# A nanobody against a DUF3221 domain-containing protein

The surface this nanobody covers is a group of strands and their neighbouring loops, where small nonpolar side chains lie among lysines and acidic residues. It belongs to a DUF3221 domain-containing protein from Eubacteriales, and the target shown may be just one domain. All structures and binding effects here are inferred by computation, not observed.

Target sequence: MKKLLMLISIISLFTVGCTSNNSNEKGKIDIRGKVTSINIDGDNSTILVEGKLEDDTNYDEAYITITKDTKIQKYDMDDSFNSSELELGFIVEVIFEGPVKETSPAQGTAKVLKIISE

Starting nanobody: DVQLVESGGGLVHPGGSLRLSCAASGRTSRLFQMGWFRQAPGKDREFVAAISWVDDSTYYADSVQGRFTISRDNDKNSVYLQMNSLKPEDTAVYYCAASTQLRVSSDPSDYKYWGRGTQVTVSS

A model of the two together, with the target as the first chain:
């Protein structure tokens, strides 16, 4: 029993010790990837974003709803963008609002979408 | 552009408390993170605390966890650092910093905007 508890503690220590790769990063974003599909439906858009699961991301593939309340930011520009300015091939970072449907691809609503590459 | 102005520094005895404030002005719509760094004489600038303006999540350096609390107001232009149970090793210049990145970082190079700093001295 004591040896089993030490194994559990050792596993916890290894996971803490193995977090040094991006030690400067404190939070996560939900997804980073390429916009591979855009569907516009009235006031909302649904995009497909595909990327790699990284140390600071939660998902590698998601259908993302863009609403009128979604903040769209391009690089460090101070102007707001609307969903009509999204294009296939953009690389984006997204933080979801509310619960995420854990399907494959995941399904979420964007709170913030930041275009980081065109 | 963006200006950050700190206030609330001062001299306190060990075990005392201070509340730092940072007001952001200018084109603040591109800021997603704000936080505090500190620099003691002869040391590198180190991370203290940050708050995400996206989801209000908070992050702390281990050395201040449980003693310091970061918060912001409803208009999202100001952040505060409540510092309790102050120790002599908390003595430093405290800098407000802001980032355009979606995630919080403890690396000073990830923060684009900086205040001039406010001195905190904890001394008998």
């Amino acid at each position: 029993m004591k040896k089993l508890l030490m194994l559990i503690s050792i596993i916890s220590l290894f996971t803490v010790g193995c977090t040094s790769n991006n030690s400067n990063e404190k939070g996560k974003i939900d997804i980073r990837g390429k916009v591979t599909s855009i569907n516009i439906d009235g006031d909302n858009s649904t995009i497909l974003v595909e990327g790699k699961l990284e140390d600071d991301t939660n998902y590698d593939e998601a259908y993302i709803t863009i609403t009128k309340d979604t903040k769209i930011q391009k690089y460090d520009m101070d102007d707001s963008f609307n969903s009509s300015e999204l294009e296939l091939g953009f690389i984006v970072e997204v933080i979801f609002e509310g619960p995420v449907k854990e399907t494959s691809p995941a399904q979420g609503t964007a709170k913030v979408l930041k275009i980081i590459s065109e | 552009d963006v200006q950050l102005v700190e206030s609330g520094g001062g001299l306190v005895h060990p075990g005392g408390s201070l509340r730092l404030s940072c007001a952001a002005s200018g084109r603040t719509s591109r800021l997603f993170q704000m936080g505090w760094f500190r620099q003691a004489p002869g040391k590198d600038r180190e991370f203290v605390a940050a708050i995400s303006w996206v989801d209000d999540s908070t992050y702390y350096a281990d050395s201040v966890q449980g003693r310091f609390t970061i918060s912001r107001d409803n208009d999202k232009n100001s952040v505060y650092l409540q510092m309790n149970s102050l120790k002599p090793e908390d003595t430093a210049v405290y800098y407000c910093a802001a980032s355009t990145q979606l995630r919080v970082s403890s690396d000073p190079s990830d923060y684009k905007y900086w205040g001039r700093g406010t001195q905190v001295t904890v001394s008998s």

Numbering is sequential along each chain, with no antibody scheme, and CDR1, CDR2 and CDR3 are the nanobody's binding loops. Each step edits the parent, the best design so far. Edited residues always belong to the binder.

## Contacts around the rim

Step 1. What happens with aspartate in place of Ser29 and threonine in place of Tyr59? Ser29 in CDR1 hydrogen-bonds to target Lys71 and Asp78, while Tyr59 in CDR2 rests against target Gly27.

Result: The variant is predicted to bind much more weakly, with no reliable placement, and is dropped. Aspartate may repel Asp78, or threonine may be too short to reach Gly27.

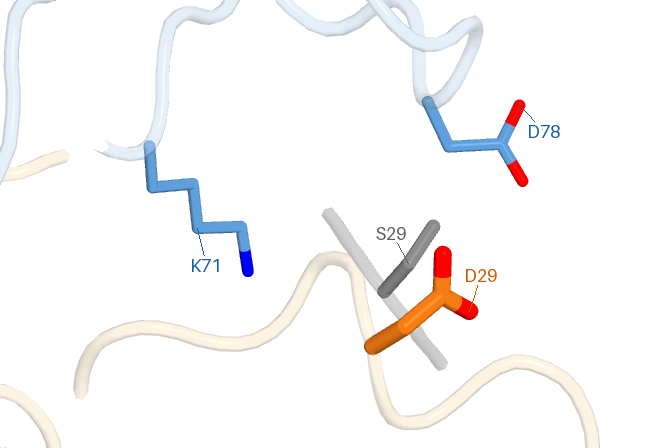
Aspartate in place of Ser29 near target Lys71 and Asp78, with the old side chain gray, the new one orange and target residues blue. These views use one predicted model apiece and draw its polar contacts as dashes; the text follows the consensus of the predictions, so the two can differ.

Step 2. How does CDR3 respond to methionine in place of Gln101 and glycine in place of Ser105? The old residues only graze target Lys114 and Lys26, respectively.

Result: Predicted affinity is higher, and both edits enter the parent. Met101 still just brushes Lys114, and Gly105 makes no lasting contact. The binder shifts on the target, but these contacts do not explain the gain.

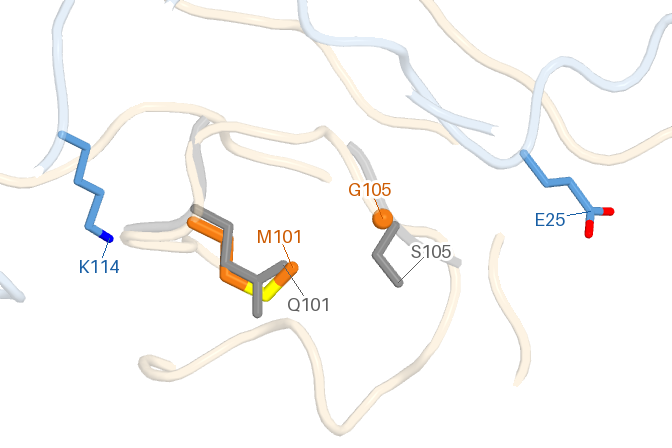
Methionine in place of Gln101 and glycine in place of Ser105 near target Glu25 and Lys114, with the old binder laid onto the new pose.

## The strand face and the loop beside it

Step 3. What comes of tyrosine in place of Phe32 and glutamate in place of Ser106? Phe32 in CDR1 lies against target Lys71, Gln73 and Val112, and Ser106 in CDR3 skims target Glu25.

Result: Predicted affinity is far lower, so the parent stays. No dependable complex emerges. The added hydroxyl may fit poorly, and glutamate may repel Glu25.

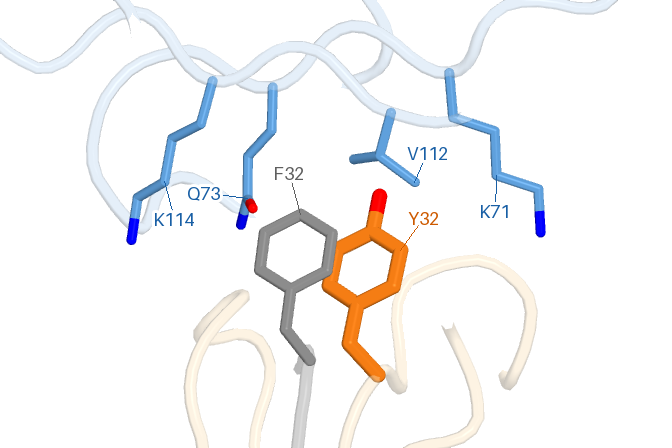
Tyrosine in place of Phe32, with target Lys71, Gln73, Val112 and Lys114.

Step 4. What about isoleucine in place of Val54 and leucine in place of Val104? Val54 in CDR2 nestles against target Ile95, Lys111 and Val112, and its backbone hydrogen-bonds to Lys111. Val104 in CDR3 shares a backbone hydrogen bond with target Gly27.

Result: This design is predicted to bind more weakly and is set aside. Ile54 keeps valine's contacts, but Leu104 loses the bond to Gly27. Binder Tyr59 also leaves Gly27, and binder Leu102 leaves target Val94. New hydrogen bonds from binder Tyr60 and Gln65 to target Asn24 apparently do not compensate.

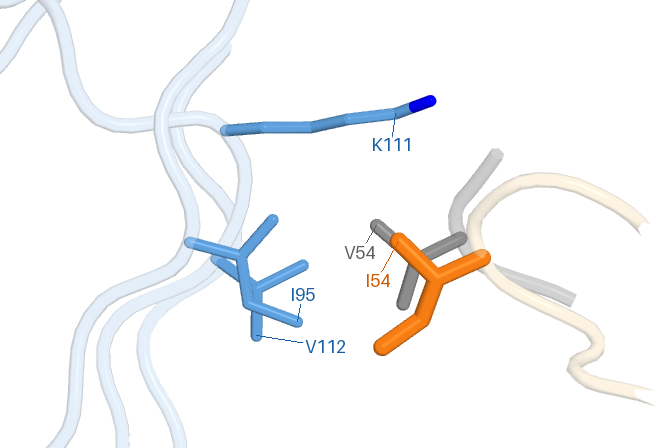
Isoleucine in place of Val54, with target Ile95, Lys111 and Val112.

Step 5. And tryptophan in place of Val54, again with leucine in place of Val104? The parent's valines contact the target's Ile95 patch and Gly27, as before.

Result: Binding is predicted to be much weaker, the placement is uncertain, and the parent stands. Only position 54 differs from step 4, which suggests that a double ring is too bulky there.

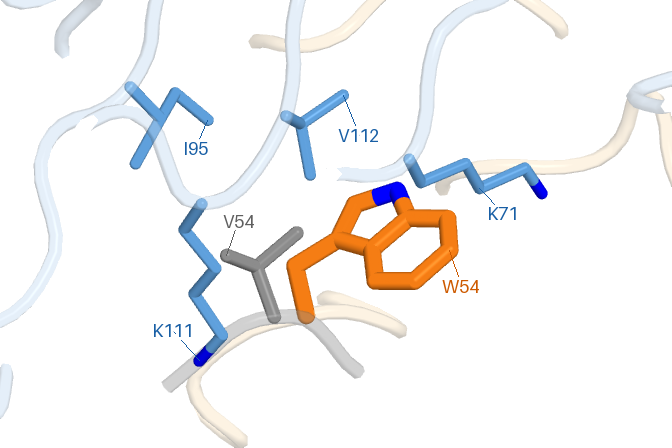
Tryptophan in place of Val54, with target Lys71, Ile95, Lys111 and Val112.

## CDR3 and the patch around target Ile95

Step 6. What does arginine in place of Leu102 do? This CDR3 leucine sits against target Ile29, Glu93, Val94, Ile95 and Val112.

Result: Predicted affinity is sharply lower, and leucine stays. The variant finds no convincing position. Although Glu93 offers an opposite charge, the patch is mostly nonpolar and probably suits a long, charged side chain poorly.

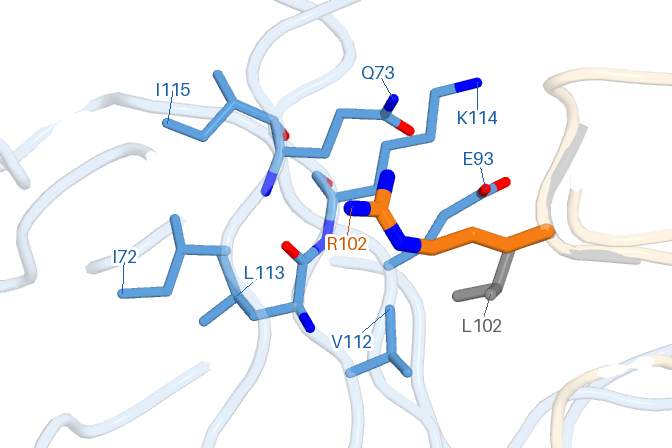
Arginine in place of Leu102 near target Glu93, Val112 and Lys114, with the variant laid onto the parent's pose.

Step 7. How do valine in place of Leu102 and aspartate in place of Gly105 fare? Leu102 covers that same patch, while Gly105 has no stable partner.

Result: The pair is predicted to bind far more weakly and is discarded, with no trustworthy complex to inspect. Valine may not reach far enough, or aspartate may restrict a loop that glycine leaves flexible.

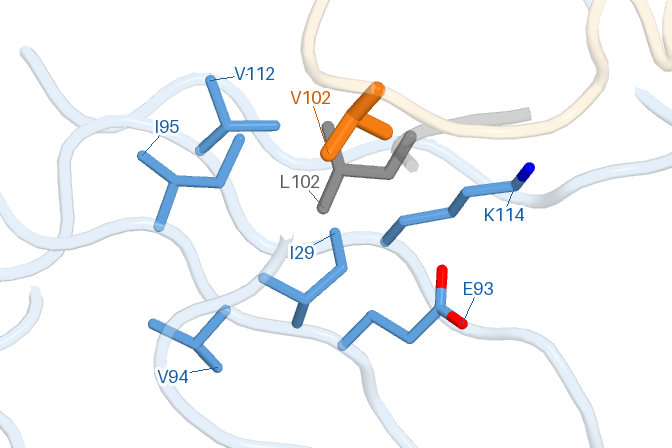
Valine in place of Leu102, with target Ile29, Glu93, Val94, Ile95 and Val112.

## CDR1 and its neighbours in CDR3

Step 8. What follows from leucine in place of both Arg30 and Phe32? Arg30 lightly touches target Gln73, Asp76, Met77 and Asp78. Phe32 leans on target Lys71, Gln73 and Val112.

Result: The parent is kept, as predicted affinity is much lower and the binder cannot be placed reliably. Losing the flat ring at 32 is a plausible cause, though the two edits cannot be separated.

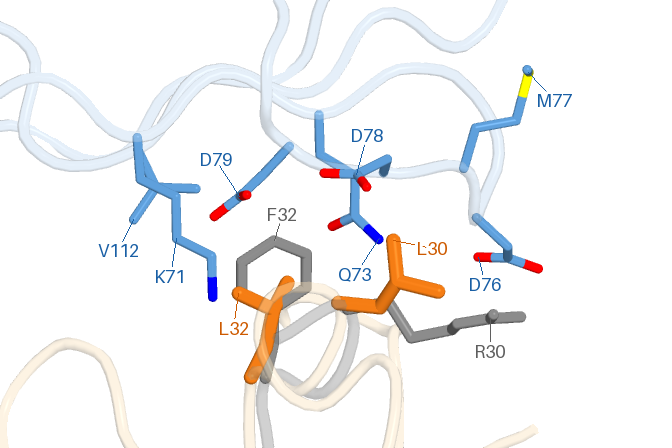
Leucine in place of Arg30 and Phe32, with target Lys71, Gln73, Asp76, Asp78 and Val112.

Step 9. What happens with alanine in place of Gln33 and threonine in place of Ser106? Gln33 in CDR1 makes no consistent target contact, and Ser106 grazes target Glu25.

Result: The design is predicted to bind more tightly and becomes the parent. Ala33 remains out of steady contact, and Thr106 only brushes target Asn24 and Glu25. Such light contacts leave the gain unexplained.

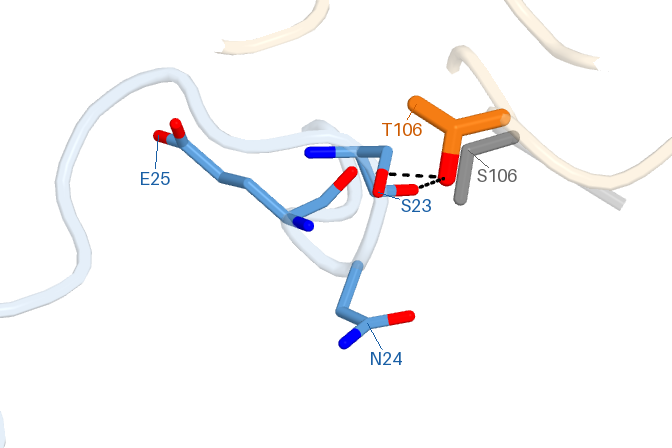
Threonine in place of Ser106, with target Ser23, Asn24 and Glu25.

Step 10. What about arginine in place of Thr28 and phenylalanine in place of Leu102? Thr28 in CDR1 has no regular partner, whereas Leu102 lies on the target's Ile95 patch.

Result: Predicted affinity is far lower, no clear binding arrangement appears, and neither edit is kept. A rigid ring may not fit where branched leucine does, although Arg28 could also contribute.

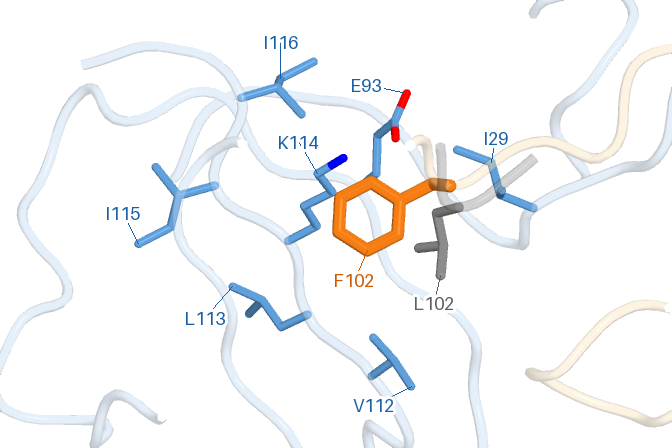
Phenylalanine in place of Leu102 near target Ile29, Glu93, Val112 and Lys114, with the variant laid onto the parent's pose.

## Aromatic and charged contacts

Step 11. What is the effect of tryptophan in place of Phe32 and aspartate in place of Arg103? Phe32 meets target Lys71, Gln73 and Val112. Arg103 in CDR3 touches target Gly27 and forms a salt bridge with target Asp56, while sitting near the like charge of target Arg32.

Result: Much weaker binding is predicted, without a credible complex, so the parent remains. Aspartate would face Asp56 with a like charge, and tryptophan may crowd the strands.

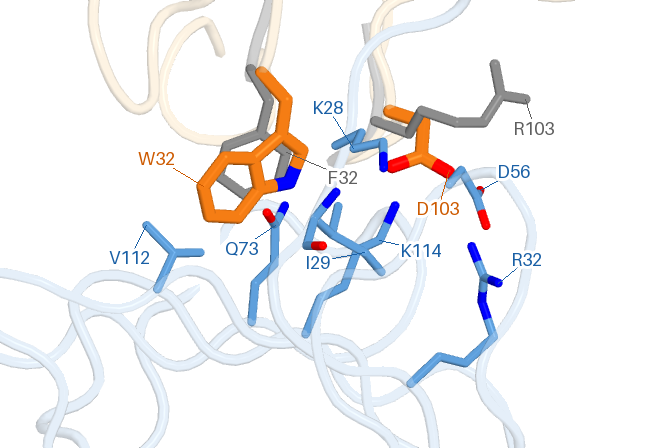
Tryptophan in place of Phe32 and aspartate in place of Arg103 near target Arg32, Asp56, Gln73 and Val112, with the variant laid onto the parent's pose.

Step 12. How do glutamine in place of Tyr59 and tryptophan in place of Val104 perform? Tyr59 now lies along target Lys26 and Gly27, and Val104 bonds to Gly27 backbone to backbone.

Result: The variant is predicted to bind far more weakly and is dropped. Its position is unresolved, but removing one ring and adding another could each disturb the hold on this target loop.

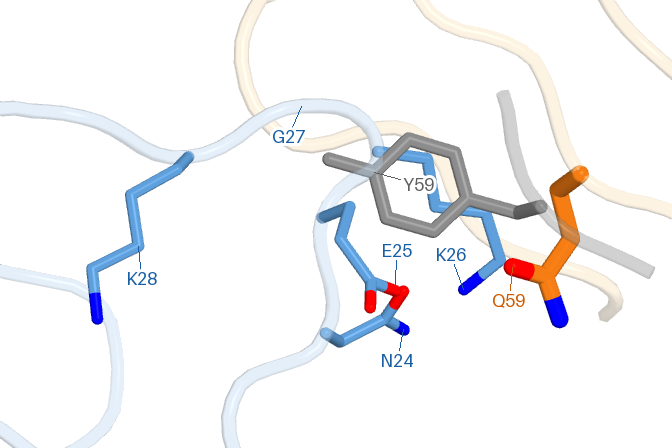
Glutamine in place of Tyr59, with target Glu25, Lys26 and Gly27.

Step 13. What comes of tyrosine in place of Phe32 with glutamate in place of Lys112? Phe32 rests on target Lys71, Gln73 and Val112, and binder Lys112 in CDR3 forms a salt bridge with target Asp76.

Result: Predicted affinity is greatly reduced, the placement is doubtful, and the parent is unchanged. Charge reversal probably turns attraction to Asp76 into repulsion, though tyrosine may share the cost.

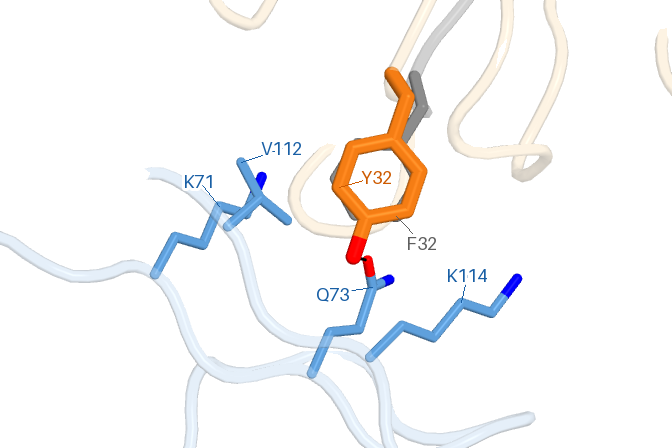
Tyrosine in place of Phe32, with target Lys71, Gln73, Val112 and Lys114.

Step 14. What does tyrosine in place of Leu102 do? The leucine contacts target Ile29, Glu93, Val94, Ile95 and Val112.

Result: The design is predicted to bind much more weakly, with no settled position, so leucine is retained. Alongside the arginine, valine and phenylalanine variants, this suggests that the patch selects for shape as well as nonpolar character.

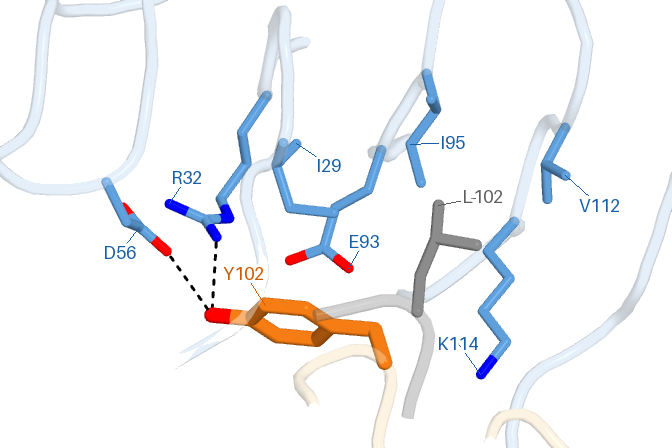
Tyrosine in place of Leu102, with target Ile29, Glu93, Ile95, Val112 and Lys114.

## CDR1 along the strands and the acidic loop

Step 15. What happens with isoleucine in place of Arg30? In this parent, the arginine hydrogen-bonds to the backbone of target Asp76.

Result: Predicted affinity is much higher, and the edit is carried forward. Ile30 presses against target Asp76 and Asp78, while binder Arg27 takes up a hydrogen bond to the Asp76 backbone. Binder Leu102 trades target Ile29 and Val94 for Lys114, and binder Arg103 is no longer close to target Arg32. A compact side chain may seat CDR1 more snugly, even beside acidic residues. Leucine here in step 8 came with an edit to Phe32, so its own effect is unknown.

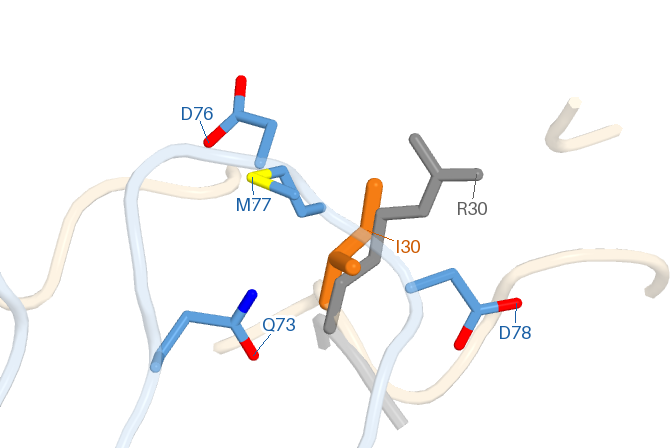
Isoleucine in place of Arg30, with target Gln73, Asp76, Met77 and Asp78.

Step 16. What about isoleucine in place of Phe32? The ring still lies across target Lys71, Gln73 and Val112.

Result: Binding is predicted to be far weaker, and phenylalanine stays. No reliable complex is found. A smaller, branched side chain probably cannot span these residues as a flat ring does.

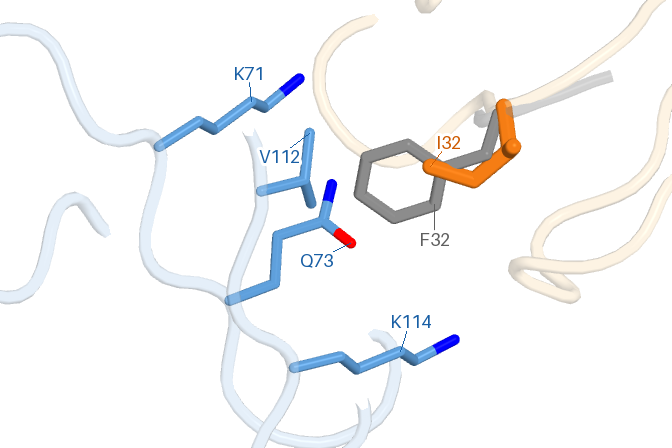
Isoleucine in place of Phe32, with target Lys71, Gln73, Val112 and Lys114.

Step 17. And tyrosine in place of Phe32 on its own? The parent's ring has the same three partners.

Result: This variant is predicted to bind more weakly and is not adopted. Tyr32 keeps all three contacts and adds a hydrogen bond to target Gln73, so the contacts do not explain the loss. The new bond may not repay the cost of drawing a hydroxyl away from water.

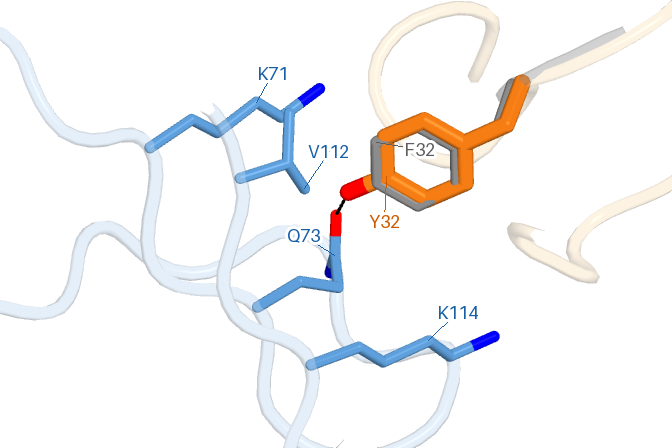
Tyrosine in place of Phe32, with target Lys71, Gln73, Val112 and Lys114.

## What this target wants from a binder

The best design comes from step 15 and carries Ile30, Ala33, Met101, Gly105 and Thr106. It is predicted to bind much more tightly than the starting nanobody, with a confidently modelled interface.

Final nanobody: DVQLVESGGGLVHPGGSLRLSCAASGRTSILFAMGWFRQAPGKDREFVAAISWVDDSTYYADSVQGRFTISRDNDKNSVYLQMNSLKPEDTAVYYCAASTMLRVGTDPSDYKYWGRGTQVTVSS

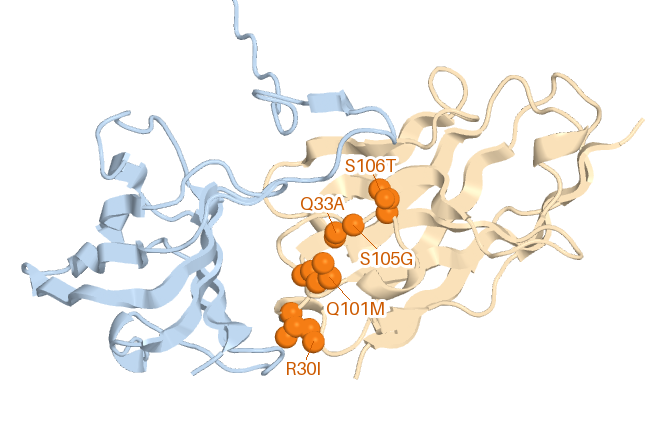
The whole final complex, with the target pale blue, the binder pale orange and side chains that differ from the start as orange spheres.

The predictions favor closely fitted nonpolar side chains on the strands: binder Phe32 across target Lys71, Gln73 and Val112, with binder Val54 and Leu102 on target Ile95 and Val112. At the acidic loop, they favor isoleucine over arginine at binder position 30, against target Asp76 and Asp78.

Polar contacts surround this core. Binder Arg103 and Lys112 form salt bridges with target Asp56 and Asp76, respectively, and binder Arg27, Ser29 and Thr100 add hydrogen bonds. Binder Tyr59 and the Val104 backbone hold target Gly27, while framework residues Tyr60 and Asp62 bond to target Ser23.

The predictions argue most directly against replacing Phe32 or Leu102, and against a bulky ring at 54. With less certainty, since those edits came in pairs, they disfavor acidic side chains facing the target's acids, losing the ring at 59 and enlarging Val104. Positions with little target contact, such as 33, 101, 105 and 106, leave room for predicted gains, though no one of those edits can take the credit.